Designing a minibinder against glutamate racemase

The target is glutamate racemase from Pseudomonadota: MLGMQRPTARLLAEAYTHDHIIWLATPASVVADRLFPQARQLGFKGCVHPVACHQWVDCIEQNRVAEIHVMLEDFVARHHDLFSRPNMKILYGCTHYPLLDRLLVKYLKTPCERIDPAITTAEALKLLLAQHDILRSGAKPSVRLLNGVAFQPSAVFA

The starting binder has this sequence: SPEEEAKRLMKRLNDLHMQWLKAQGYDKALAARLLAEMKAIVRELRKFPGVAKDRPFRVQANFIMN

All structures and effects on binding described here are computed, and none has been measured.

The first design changes binder Pro2 to Ala, and predicted affinity is essentially unchanged. Neither residue makes steady contact with the target. A hydrogen bond from binder Gln24 to target Arg102 disappears at no evident cost. The starting binder remains the current lead.

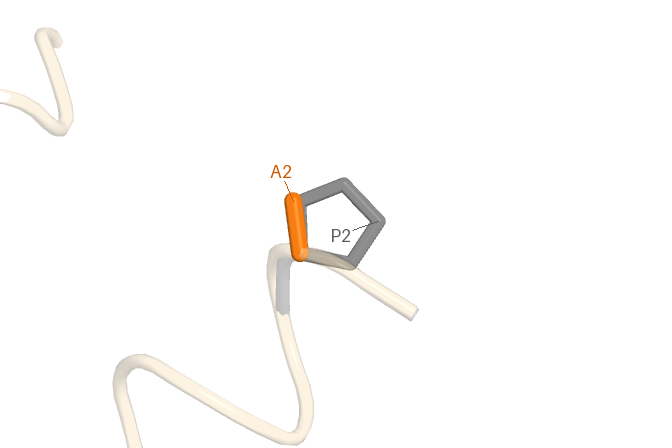
Pro2 to Ala, with the old binder overlaid on the new pose, the old side chain gray, the new one orange and no target residue (blue in close-ups) near enough to draw. Each close-up shows one of several predicted models, with close polar atoms joined by dashes; the text counts only contacts that most of the models share.

Three replacements come together in binder helix 4: Pro56 to Ala, Val59 to Ala and Phe63 to Tyr. The design ranks better and becomes the current lead. Ala56 keeps target Ala66 but loses Val70, Ala59 only grazes the His69 that valine rested against, and Tyr63 lies on target His69, Leu103 and Lys106 as phenylalanine did. These contacts do not explain the gain, and no one replacement can take the credit.

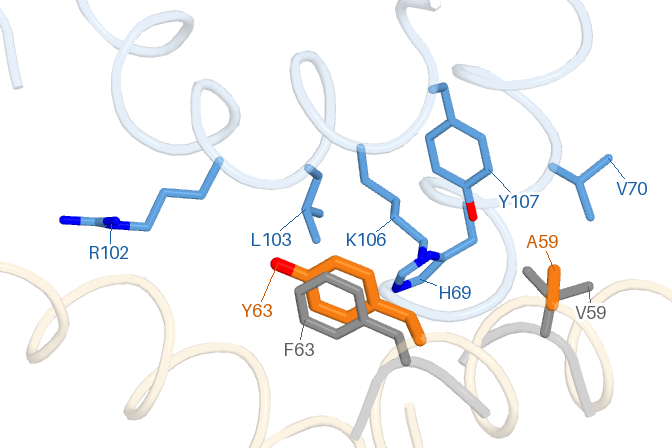
Phe63 to Tyr and Val59 to Ala, near target His69, Val70, Leu103, Lys106 and Tyr107.

With His17 changed to Phe in binder helix 1, predicted affinity falls sharply. Histidine sits against target Val65 and His69, whereas the variant has no reliable bound structure. A larger ring with no polar atoms probably suits this spot poorly.

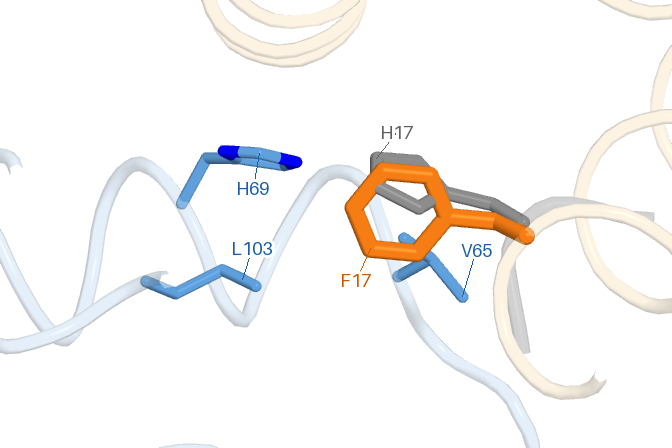
His17 to Phe, beside target Val65, His69 and Leu103.

Changing Phe57 to Tyr in binder helix 4 gives a design that ranks worse. Either ring only brushes target Ala66, and binder Gln60 even gains contact with target Val65, so the contacts leave the decline unexplained.

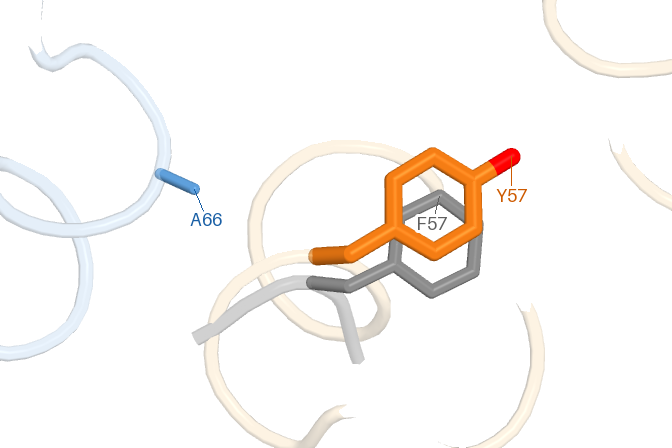
Phe57 to Tyr, near target Ala66.

Binder His17 to Gln is predicted to bind far better. Glutamine keeps the contact with target Val65 and forms a hydrogen bond to target His69, which histidine only leaned on. The bond from binder Gln24 to target Arg102 also returns. A flexible side chain with a polar tip seems well matched to this pair of nonpolar and polar neighbors. This design is now the current lead.

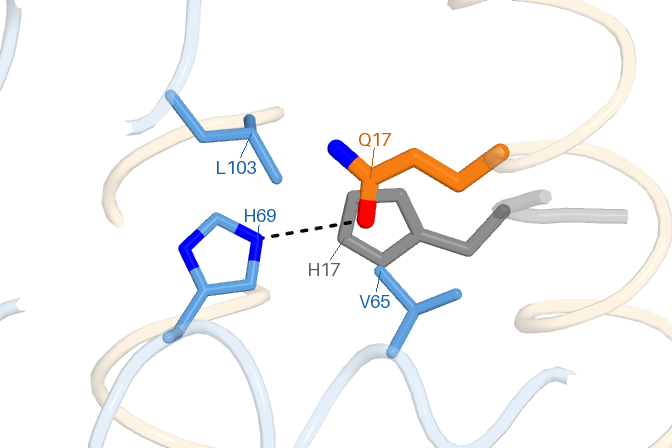
His17 to Gln, beside target Val65, His69 and Leu103.

The next design combines Lys22 to Gln, Arg55 to Val and Gln60 to Tyr in the binder, and it ranks far worse. No dependable pose emerges. In the current lead, Lys22 touches target Leu99, Gln60 lies against target Ala66 and His69, and Arg55 covers target Val70 while forming salt bridges with Glu73 and Asp74. Valine cannot pair with those acids, though any of the three replacements could be responsible.

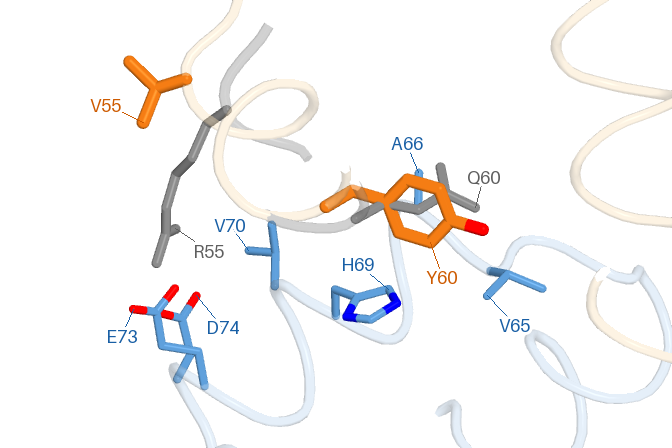
Arg55 to Val and Gln60 to Tyr, overlaid on the earlier pose near target Ala66, His69, Val70, Glu73 and Asp74.

When binder Met10 goes to Leu, Arg55 to Leu and Gln60 to Met, predicted affinity decreases steeply. The binder's placement is again uncertain. Met10 only skims target Ala66, so losing the charge of Arg55 or the amide of Gln60 is a likelier cause, but the effects cannot be separated.

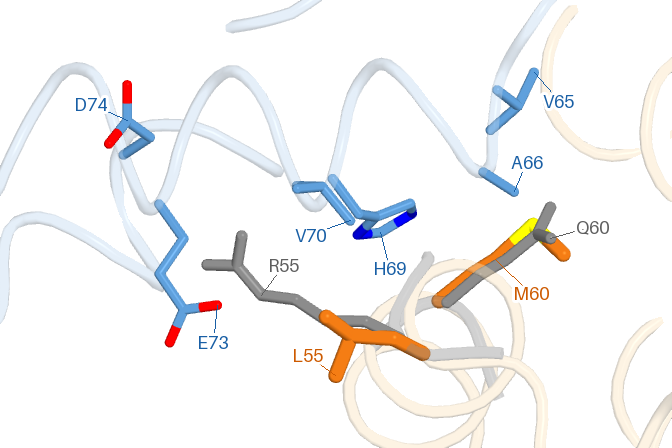
Gln60 to Met and Arg55 to Leu, near target Ala66, His69, Val70, Glu73 and Asp74.

Binder Gln60 to Leu, made alone, is predicted to destabilize the complex severely. Glutamine fits against target Ala66 and His69, but leucine yields no trustworthy pose. Although no hydrogen bond is seen for Gln60, its slender shape and polar end may both matter here.

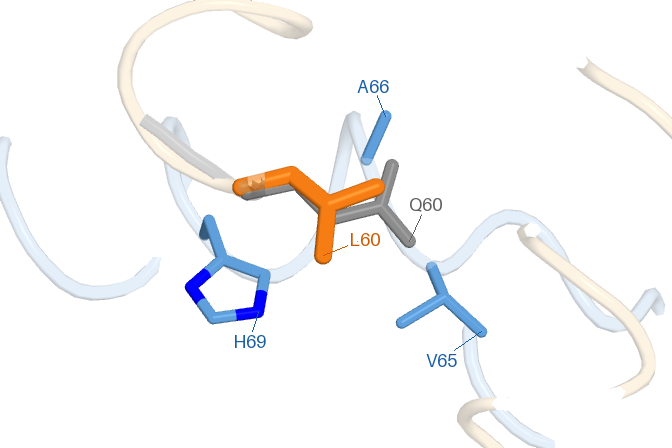
Gln60 to Leu, beside target Val65, Ala66 and His69.

Replacing Met18 with Ile in binder helix 1 lowers predicted affinity greatly. Methionine reaches target Ile60, Asn63, Val65 and Leu99. Isoleucine keeps only Asn63 and Val65, and binder Lys22 loses Leu99 as well. Both side chains are hydrophobic, so the likely difference is reach: isoleucine is shorter and branches close to the backbone.

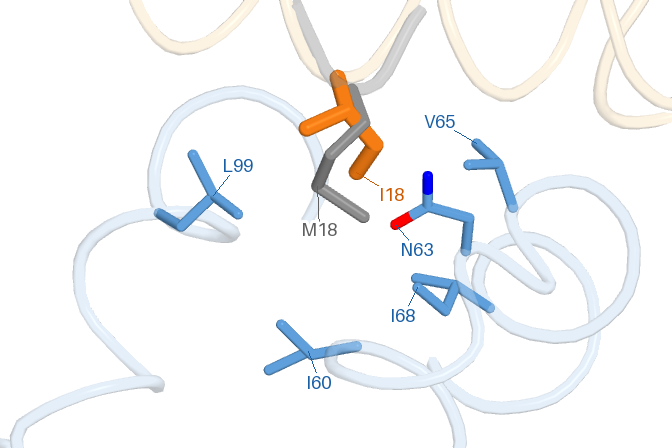
Met18 to Ile, among target Ile60, Asn63, Val65, Ile68 and Leu99.

For Met10 to Lys, also in binder helix 1, predicted affinity rises. Methionine's faint touch on target Ala66 gives way to no lasting contact, so the interface offers no explanation. Lysine may simply suit a position at its edge. The design becomes the current lead.

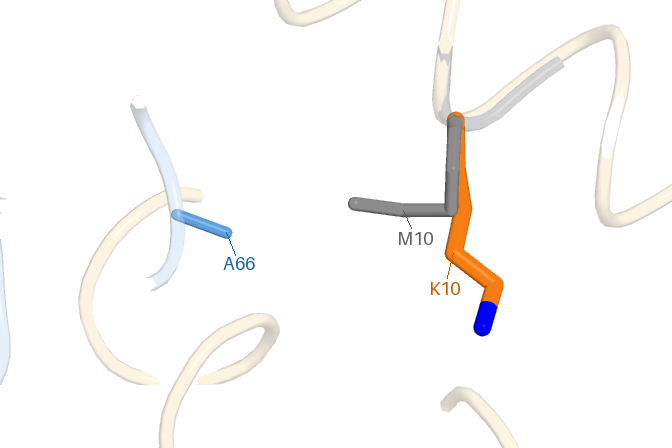
Met10 to Lys, near target Ala66.

A design with binder Asp15 to Thr, Leu21 to Val and Ala56 to Ile is predicted to bind much worse. Thr15 loses the hydrogen bond to target Asn63, and Val21 keeps target Leu103 but no longer reaches Leu99. Binder Asn14 and Met18 lose contacts too. Ile56 adds target Glu67 and Val70, and binder Tyr63 gains a hydrogen bond to the backbone of target Arg102. The gains along helix 4 apparently cannot offset a loosened helix 1, though no replacement is isolated.

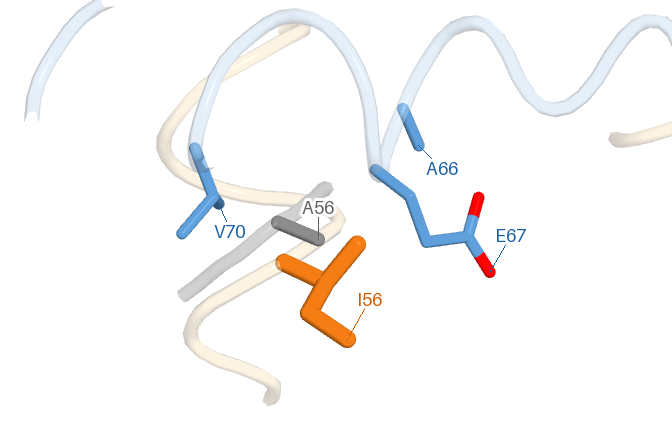
Ala56 to Ile, against target Ala66, Glu67 and Val70.

Binder Ser1 to Asn leaves the ranking about where it was. This terminal residue has no persistent target contact in either form, and the current lead keeps serine.

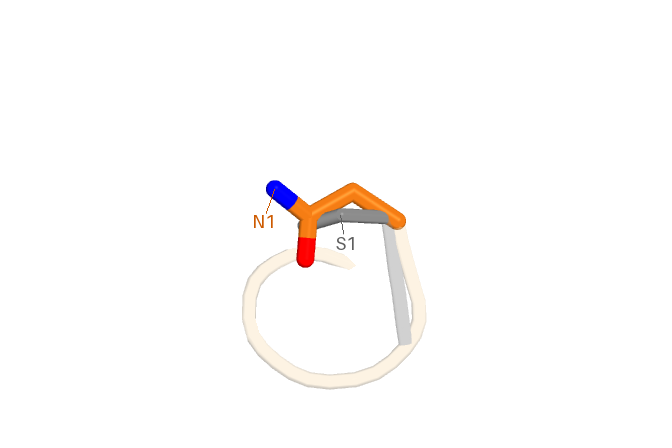
Ser1 to Asn, with no target residue near enough to draw.

Together, binder Gln17 to Lys, Phe57 to Gly and Tyr63 to Ser bring a large fall in predicted affinity. No convincing complex is modelled. Lysine replaces the amide that bonds to target His69, serine lacks the ring that covers target His69, Leu103 and Lys106, and glycine may weaken helix 4. Each could contribute.

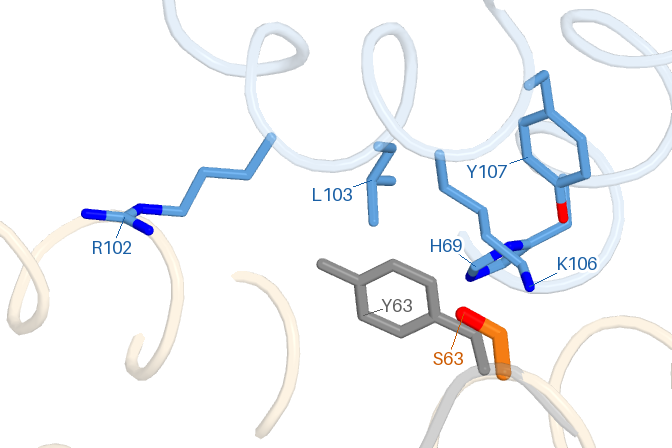
Tyr63 to Ser, overlaid on the earlier pose near target His69, Arg102, Leu103, Lys106 and Tyr107.

With binder Asn14 to Gly, Val51 to Thr and Gln60 to Met, the design ranks far worse. Asn14 hydrogen-bonds to the target backbone at Asn63 and Ala66 and rests on Val65, while glycine makes only glancing contact. Position 51 stays out of the interface, and Met60 keeps glutamine's neighbors and adds target Val65. The missing hydrogen bonds are a plausible cause, although Met60 may share the blame.

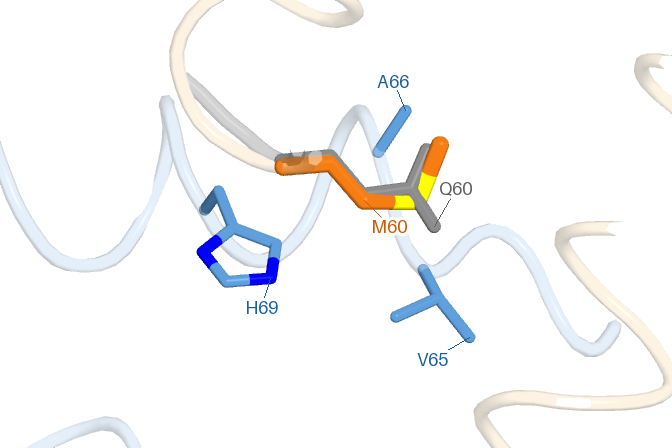
Gln60 to Met, beside target Val65, Ala66 and His69.

Changing binder Asn14 to Asp makes little difference to predicted affinity. Aspartate still rests on target Val65 and bonds to the backbone, now at Val65 and Ala66 instead of Asn63 and Ala66. A short side chain that accepts hydrogen bonds appears to be enough. Asparagine stays in the current lead.

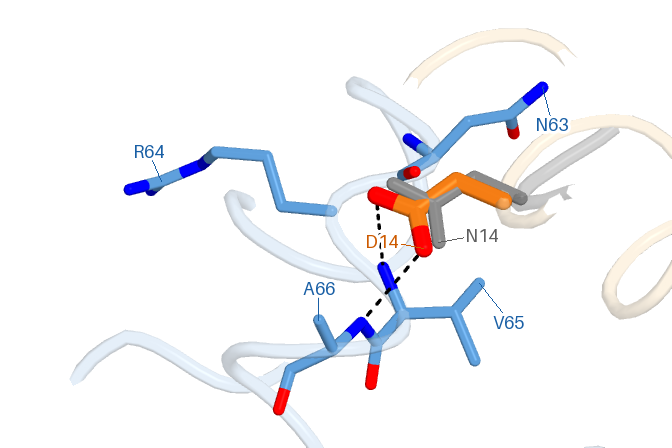
Asn14 to Asp, beside target Asn63, Arg64, Val65 and Ala66.

Binder Asn14 to Phe, Leu21 to Tyr and Lys22 to Leu are jointly predicted to destabilize the complex greatly. The pose cannot be established. Phenylalanine's ring cannot reproduce the backbone hydrogen bonds of Asn14, and tyrosine may crowd target Leu99 and Leu103, where Leu21 fits. Lys22's contact with Leu99 is also at stake, so the cause remains open.

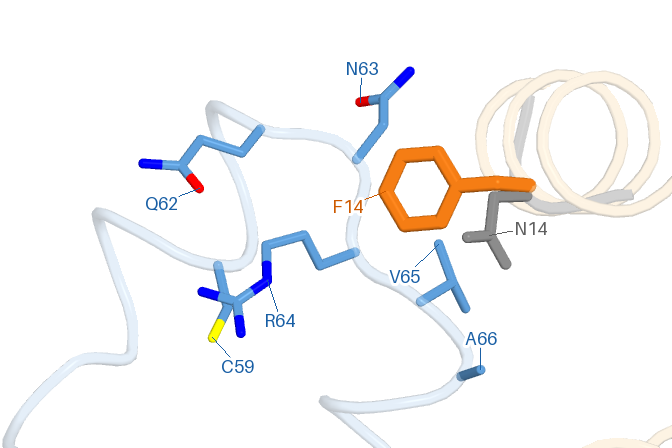
Asn14 to Phe, overlaid on the earlier pose near target Gln62, Asn63, Arg64, Val65 and Ala66.

When binder Gln17 is changed to Asn, predicted affinity decreases. The same amide, one carbon closer to the backbone, still touches target Val65 but no longer bonds to His69. Binder Ala59 gains contact with target His69, while binder Asn14, Met18 and Gln24 each lose an interaction. Position 17 seems to need glutamine's length as well as its polarity.

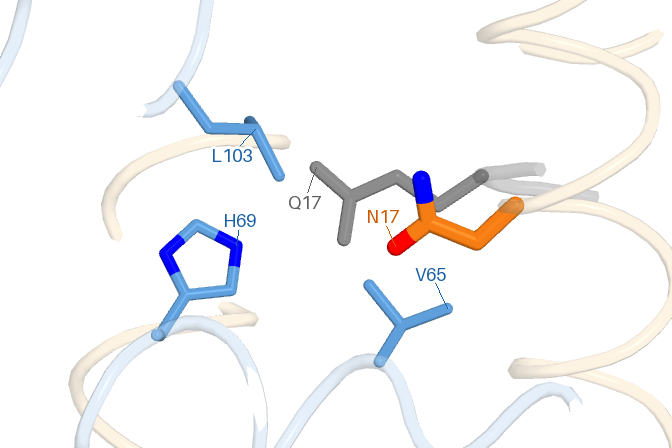
Gln17 to Asn, beside target Val65, His69 and Leu103.

The best design overall carries Met10 to Lys, His17 to Gln, Pro56 to Ala, Val59 to Ala and Phe63 to Tyr. It ranks far better than the starting binder, and its interface is modelled with confidence.

Its sequence is: SPEEEAKRLKKRLNDLQMQWLKAQGYDKALAARLLAEMKAIVRELRKFPGVAKDRAFRAQANYIMN

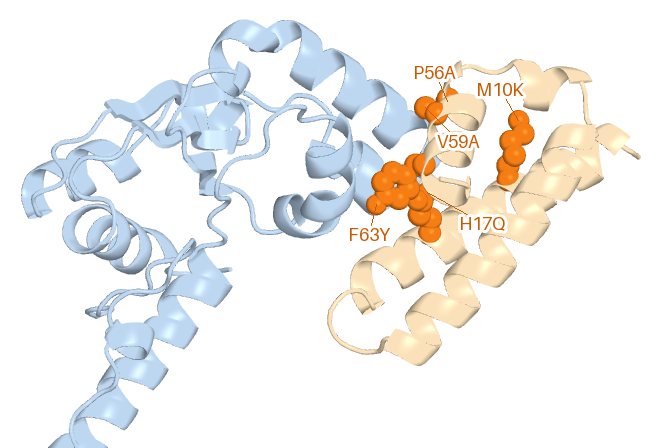
The final complex, with the target pale blue, the binder pale orange and the side chains that differ from the start as orange spheres.

Against this target, the predictions favor a binder whose helices 1 and 4 carry the interface with closely fitted side chains. Single replacements give the clearest guidance: Asn or Asp at binder position 14 to bond to the target backbone around Val65, Gln at 17 to reach target His69, the long, unbranched Met at 18 to span target Ile60 and Leu99, and Gln at 60 against target Ala66 and His69. At the margin, they prefer Lys to Met at binder position 10 and Phe to Tyr at 57.

With less certainty, since these positions change only in combination, the predictions favor keeping binder Asp15 for target Asn63, Leu21 for target Leu99 and Leu103, Arg55 for target Glu73 and Asp74, and an aromatic ring at 63 over target His69, Leu103 and Lys106. Alanine is accommodated at binder positions 56 and 59. They disfavor shortening the binder's side chains at 17 and 18, and putting hydrophobic groups in place of its polar ones at 17, 60 and probably 14 and 55.